The starting design is a nanobody (VHH) with no reliably predicted position on its target, a periplasmic sensor hybrid histidine kinase from Caballeronia.

Target, possibly a single domain: MHDLHGVSVLLVEDESSIAMLMEDMLELLGCNVADCASTLEDACARAQSGSFDVAILDVNLGGHPVYPAAAILREREIPFVFSTGYGHGGVSNEYQGVTILAKPFAMVDLERAVISALASRR

Starting nanobody: QVQLVESGGRLVQTGGSLRLSCAASGDTFSSLIMGWFRQAPGKEREFVAAITRIRGRTYYADSVAGRFTISRDNAKNTVALQMNSLKPEDTAIYYCAASDTVDFFEFADYWGQGTQVTVSS

Backbone model:
Amino acid sequence: MHDLHGVSVLLVEDESSIAMLMEDMLELLGCNVADCASTLEDACARAQSGSFDVAILDVNLGGHPVYPAAAILREREIPFVFSTGYGHGGVSNEYQGVTILAKPFAMVDLERAVISALASRR
Amino acid sequence: QVQLVESGGRLVQTGGSLRLSCAASGDTFSSLIMGWFRQAPGKEREFVAAITRIRGRTYYADSVAGRFTISRDNAKNTVALQMNSLKPEDTAIYYCAASDTVDFFEFADYWGQGTQVTVSS
């Protein structure tokens, strides 16, 4: 039983080495990484026009908060998870209740977060 | 419950080549990101190379890119580092490392004991 098999993911991550590791984790879980964005501009464009089951959003994209992309996804009712850097990563109170993956995390943490986000889908 | 044992470190002349091998024991090898770190005398341990589980994507530190090649053999539970065009600054203890976390480039869950590589001028 593979709860995440075939799940299509938008990955938003500005560090290519981290993106590579996360893609590897998602593929091992049976997900398809449909698209990957490394800047806020790309993230917003893909959030607006792309087709995904769930998104994973790095909160800070080279000094730019990811919230404009999150707002687009919320309007489209596409579930998402935030990921944050090492230590404390603040997330706006506007997104209270959204799952946050604090780095470092393991594959099981990523799996739980994605399952939780999908379960909250309207 | 992964044990990592490196081999192949030795003295080699500048410009030479050397292949390091890492044997992994345990039944979780295919589920781990594998790589190599090194520590030169008086310096902090530094990342050298990594290889992913599924697609075998590789990533290299800038200082070794184009000279070193990492590979893995899931059937034999080994990971290797082919080192070409060696320089004296490559002299270090080389550690095989493994992890299943997103921060592999900063630390790893499992470490070998290391194998000494010395590059003479």

All structures and outcomes here come from computational prediction and assessment of the interface, not from measurement. Numbering is sequential along each chain and follows no antibody scheme. Each step alters the baseline, the best binder so far.

## Step 1: I33P

Problem: Binder I33, in CDR1, has no assignable contacts. What does I33P do?

Solution: It is predicted to be neutral and is not kept. Proline restricts the backbone, but the nanobody's placement stays uncertain.

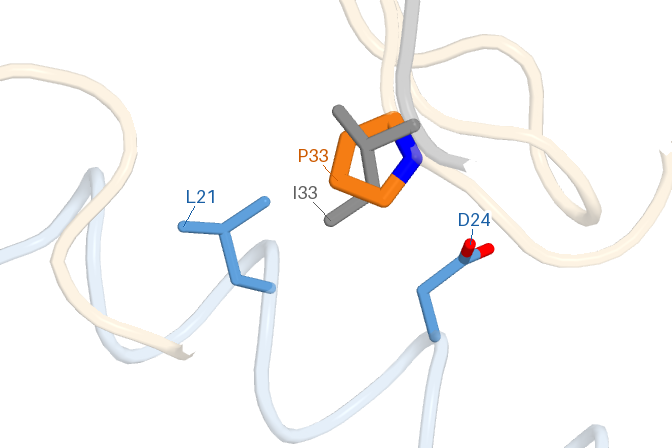
I33P with target L21 and D24, showing the old side chain in gray, the new in orange and target residues in blue. Dashes in these pictures mark polar contacts in a single prediction; only those that persist from model to model count as bonds in the text.

## Step 2: E106M

Problem: E106M removes a charge from CDR3, at a residue with no known partner. How does it fare?

Solution: The score is about level, so E106 stays. The methionine finds no consistent contact with the target, which may explain the indifference.

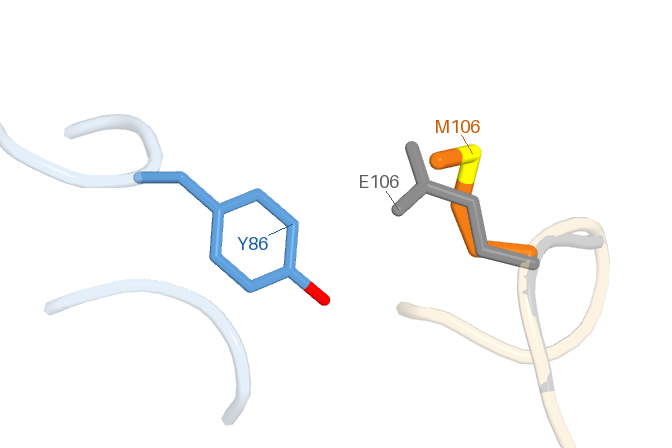
E106M with target Y86.

## Step 3: D100V

Problem: The contacts of binder D100, in CDR3, are undetermined. What follows from D100V?

Solution: It is disfavored by the calculation and dropped. With the complex still unresolved, no contact explains the cost of trading an acid for a hydrophobic branch.

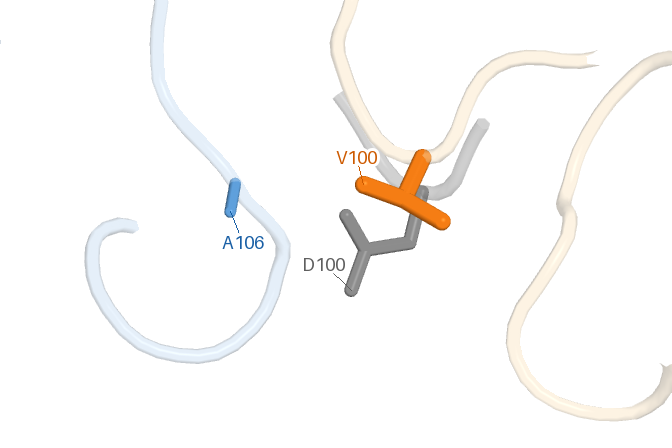
D100V with target A106.

## Step 4: R53P, D100I, E106D

Problem: R53P in CDR2 joins D100I and E106D in CDR3, all at positions without established contacts. What is their joint effect?

Solution: The trio underperforms in silico and is discarded. No dependable placement emerges, and the blame cannot be apportioned.

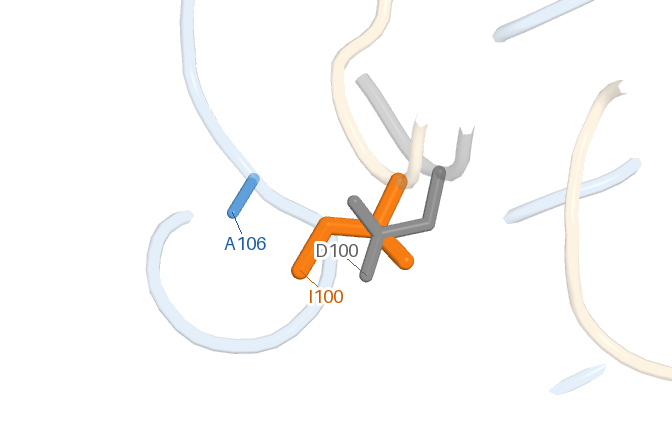
D100I with target A106.

## Step 5: Y59V

Problem: Y59V removes a CDR2 aromatic ring whose partners are unknown. Does it matter?

Solution: The calculation registers little difference, and Y59 stays. The docking remains too uncertain to say why.

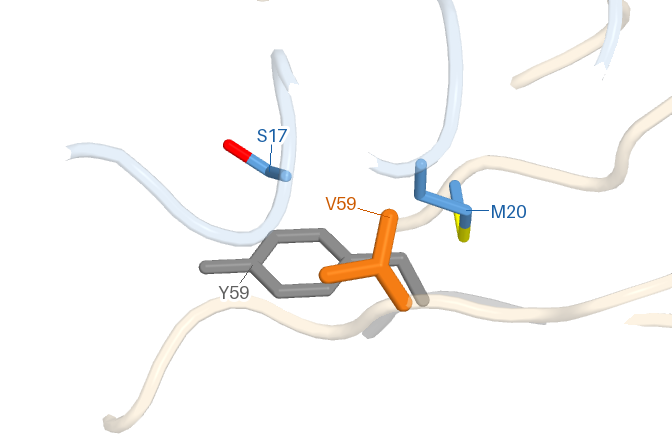
Y59V with target S17 and M20.

## Step 6: R53Q

Problem: Binder R53 has no defined contacts. How does R53Q, polar but uncharged, compare?

Solution: It is inferior by the score and is set aside. Arginine's charge or reach may matter, but there is no trustworthy complex to confirm it.

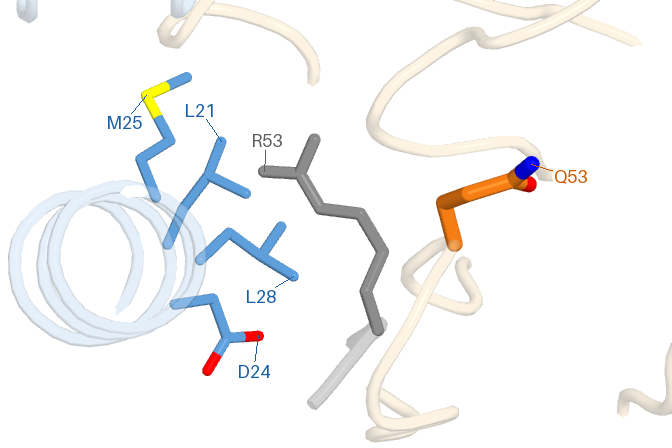
R53Q with target L21, D24, M25 and L28.

## Step 7: D100W

Problem: D100W puts a large ring in CDR3, where the aspartate's partners remain unknown. What happens?

Solution: It is predicted to be deleterious, so D100 stays. Placement is again unclear, though valine and tryptophan together suggest that this position dislikes hydrophobic side chains.

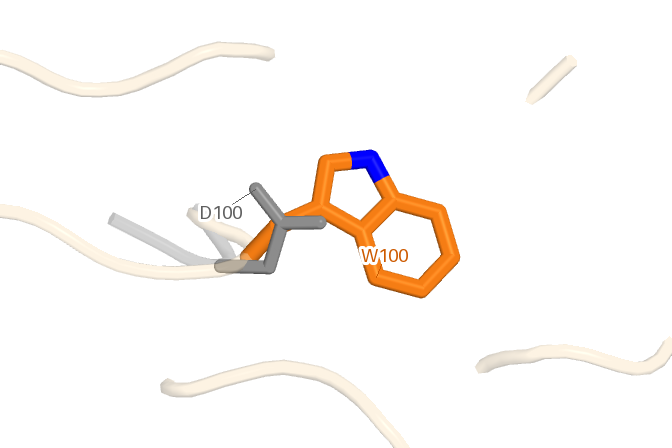
D100W, with the old binder laid onto the new pose and no target residue close enough to draw.

## Step 8: V102T

Problem: V102T swaps a methyl for a hydroxyl at a CDR3 residue with no assignable contacts. What does that change?

Solution: It is strongly favored by the calculation and becomes the baseline. Binder T102 rests against target M25 and F105, and hydrogen-bonds to the backbone of that F105 through both its own backbone and its side chain. Threonine keeps valine's branched shape, and its hydroxyl probably helps fix CDR3 against the target loop.

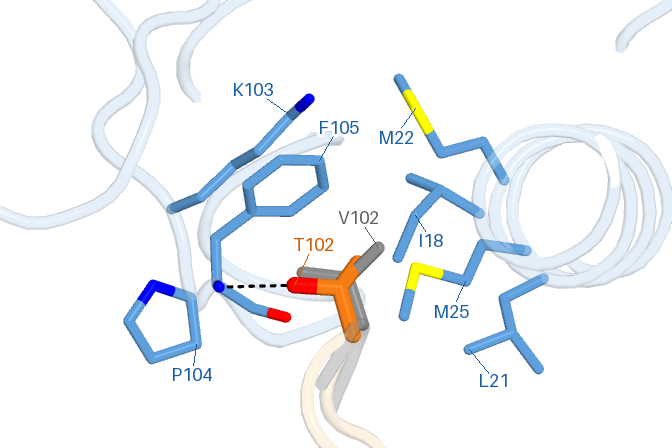
V102T with target I18, M25, P104 and F105 among its neighbors.

## Step 9: R57S

Problem: Binder R57, in CDR2, touches target M20 and forms salt bridges with E23 and E27. What comes of R57S?

Solution: The result is computed to be neutral, and R57 is retained. Serine still meets target M20 but loses both bridges, suggesting that they add little net benefit, as is common for exposed ion pairs.

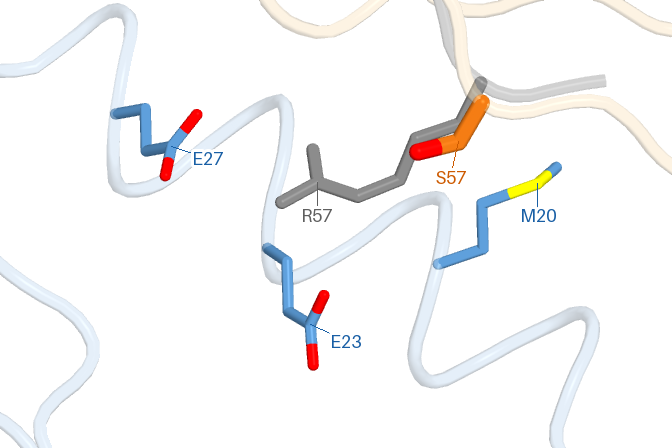
R57S with target M20, E23 and E27.

## Step 10: S31I, I54L, D100N

Problem: Binder S31, in CDR1, grazes target L28. In CDR2, I54 lies against target E27 and L28, with a backbone hydrogen bond to D24. Binder D100 brushes target M25, F105, A106 and M107. How do S31I, I54L and D100N fare together?

Solution: They outperform the baseline in silico, and all carry forward. I31 has no stable contact, L54 lies against target D24, E27 and L28, and N100 skims target M25, A106 and M107. Binder L32 gains target M25, and binder T102 gains target I18. Backbone hydrogen bonds from binder positions 53 and 54 to target D24 disappear, as does the packing of binder T52 and R55 against target D24 and E27, respectively. Better hydrophobic packing may outweigh these losses, but no single substitution can be credited.

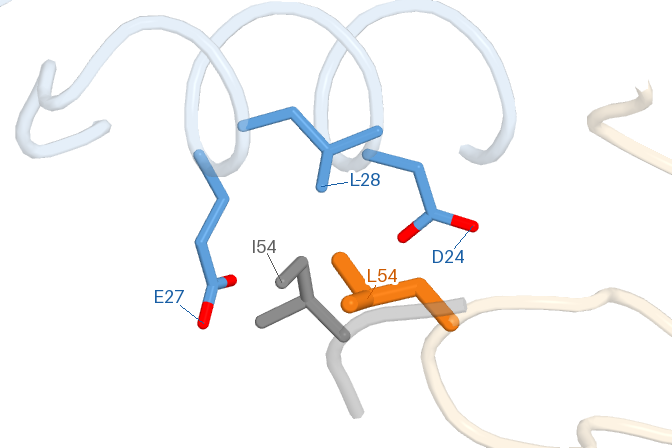
I54L with target D24, E27 and L28.

## Step 11: L54V

Problem: Binder L54 meets target D24, E27 and L28. What does shortening it with L54V do?

Solution: The two are about even by the score, so L54 stays. Valine reaches the same residues, suggesting some latitude in aliphatic size.

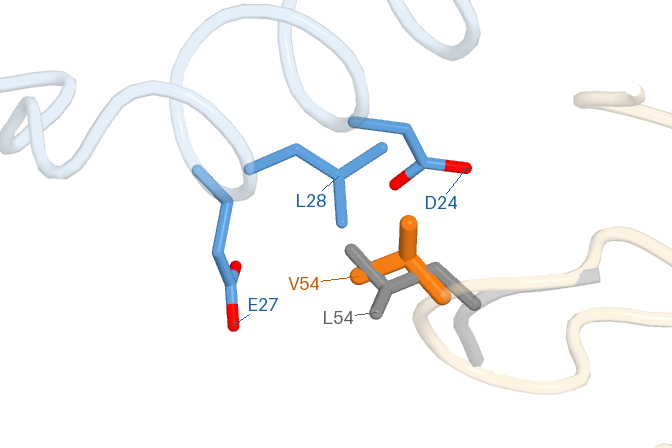
L54V with target D24, E27 and L28.

## Step 12: Y59S, N100Y, F105M

Problem: Binder Y59 contacts target M20, and binder N100 skims target M25, A106 and M107. The binder's own F105, in CDR3, leans on target S17. What follows from Y59S, N100Y and F105M?

Solution: The combination is computed to be highly unfavorable and is rejected. The nanobody no longer has a well-defined placement. Losing two rings or crowding position 100 could be responsible, and these causes cannot be separated.

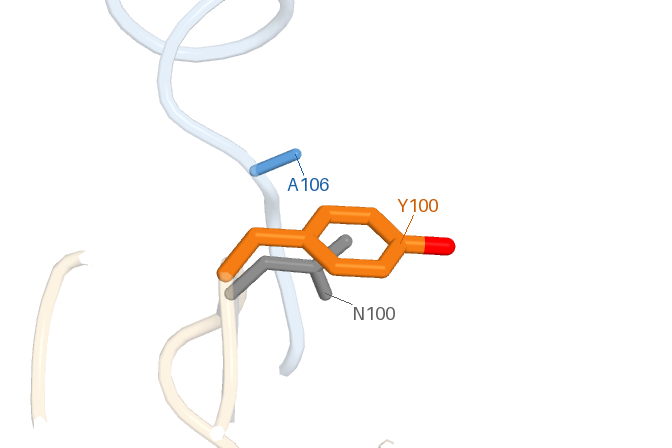
N100Y with target A106.

## Step 13: F105D

Problem: Binder F105 sits against target S17. How does the small acid introduced by F105D compare?

Solution: It is far inferior by the score, and phenylalanine stays. Aspartate holds no lasting contact, while binder R57 loses its bridge to target E23 and binder Y59 leaves target M20. The ring may therefore brace the wider interface.

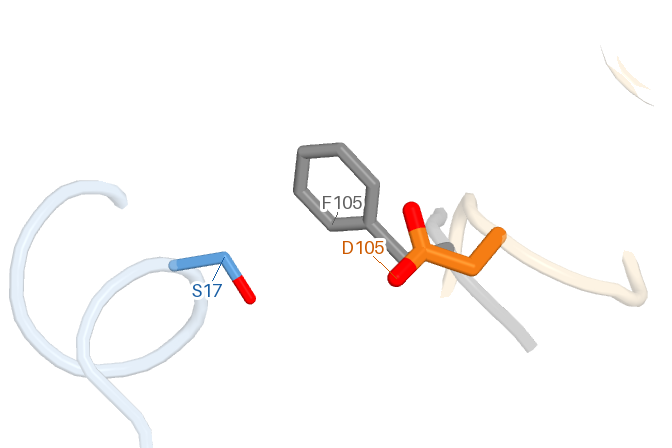
Binder F105D with target S17.

## Step 14: L32F, L54V, D103R

Problem: Binder L32, in CDR1, touches target M25. Binder L54 meets target D24, E27 and L28, and D103, in CDR3, meets target P104. What do L32F, L54V and D103R produce?

Solution: The set is predicted to be neutral and is not adopted. F32 spreads across target D24, M25, L28 and M107, V54 loses target L28, and R103 keeps target P104. Target D24 gains hydrogen bonds from binder T52 and the backbones of R53, V54 and R55. The added contacts bring no net gain, perhaps because burying polar groups carries its own cost.

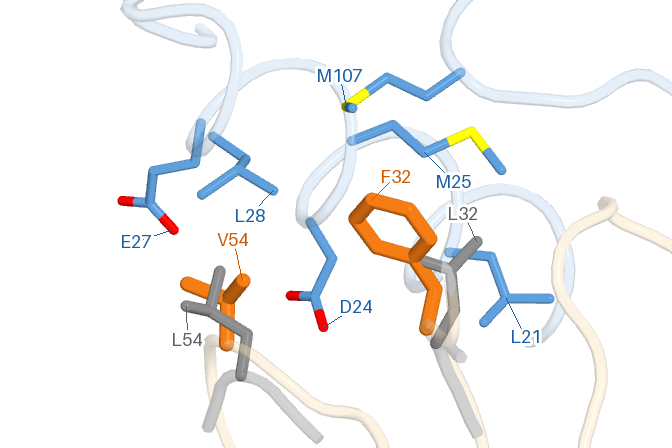
L32F and L54V with target L21, D24, M25, E27, L28 and M107.

## Step 15: F105L

Problem: F105L replaces the binder ring beside target S17 with an aliphatic side chain. What is the effect?

Solution: It is heavily disfavored by the calculation and dropped. The docking becomes uncertain, so hydrophobicity alone seems insufficient, and the ring's size or flat shape probably matters.

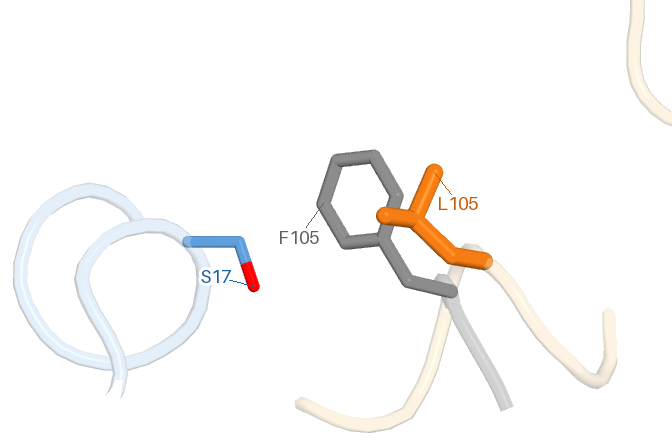
Binder F105L with target S17.

## Step 16: L32F, R55I, D103N

Problem: Binder L32 and D103 touch target M25 and P104, respectively, while R55, in CDR2, forms a salt bridge with target E27. How do L32F, R55I and D103N fare?

Solution: They underperform severely in silico, leaving the baseline unchanged. F32 meets target L21, D24, M25 and L28, I55 trades the bridge for contact with target D24 and L28, and N103 keeps target P104. Binder I33, L54 and T102 lose target L21, E27 and I18, respectively. Since L32F and another substitution at 103 were tolerated in step 14, R55I is the likeliest cause, though it is not tested alone.

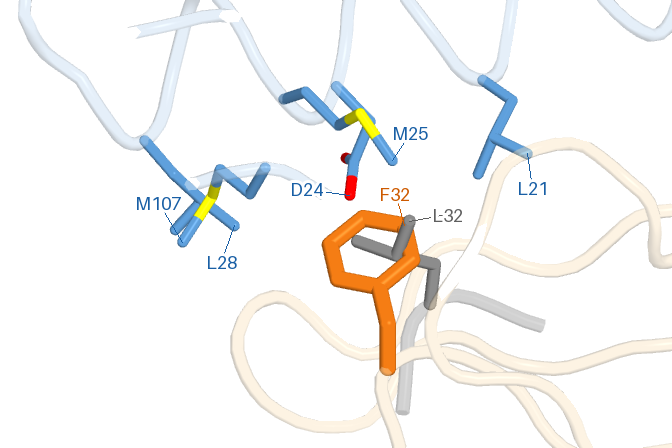
L32F with target L21, D24, M25, L28 and M107.

## Step 17: G56D

Problem: Binder G56, in CDR2, makes no consistent contact with the target. What does G56D do?

Solution: It is predicted to be beneficial and is kept. D56 has no regular partner either, but binder R53 takes over target L28 from L54, binder R57 gains a bridge to target D24 and loses the one to E23, and binder F105 reaches target M20. Replacing flexible glycine with an acid among arginines may reshape the loop and help indirectly.

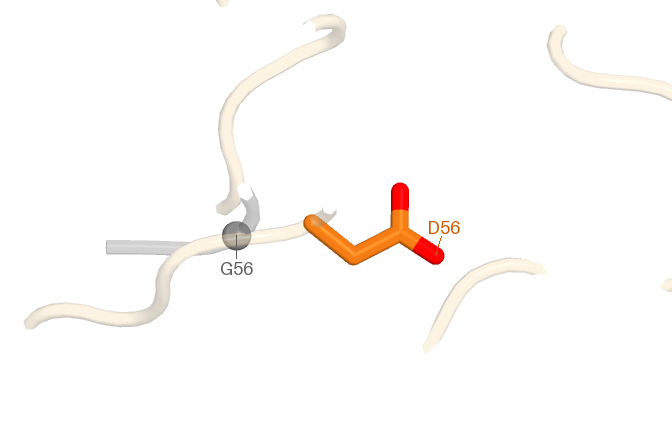
G56D, with no target residue close enough to draw.

## What this target wants

The best design carries S31I, I54L, G56D, D100N and V102T. It is far superior to the start by the score, and its interface is confidently predicted.

Final nanobody: QVQLVESGGRLVQTGGSLRLSCAASGDTFSILIMGWFRQAPGKEREFVAAITRLRDRTYYADSVAGRFTISRDNAKNTVALQMNSLKPEDTAIYYCAASNTTDFFEFADYWGQGTQVTVSS

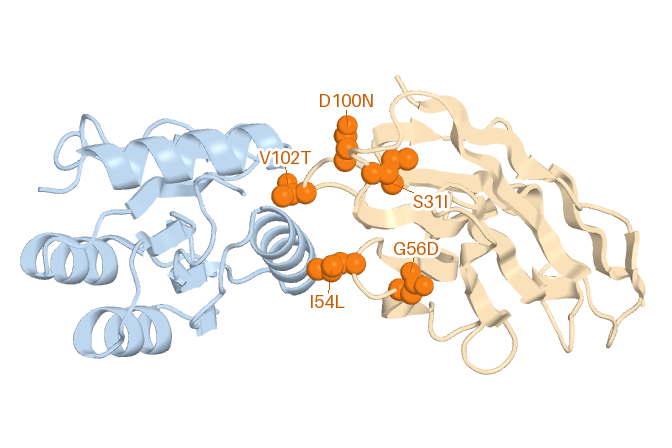
The final complex, with the target pale blue, the binder pale orange and side chains that differ from the start as orange spheres.

The predictions favor a binder that covers the target's helical face from S17 to L28 and engages its P104–A106 loop. In CDR3, they favor threonine at 102, hydrogen-bonded to the backbone of target F105, flanked by binder T101 and D103 against target P104. They also favor phenylalanine at binder 105, over target S17 and M20.

Along the helix, binder L32 and I33 cover target M25 and L21, binder T52 and Y59 cover M20, and binder R53 covers L28. The preferred CDR2 has an aliphatic residue at 54, aspartate at 56, and arginines at 55 and 57 facing target E27 and D24, although serine at 57 was tolerated earlier.

The calculations argue against leucine or aspartate at binder 105 and, less certainly, against removing R55. In the poorly placed starting design, they also disfavor R53Q and hydrophobic residues at 100. Extra contacts alone do not ensure stronger predicted binding.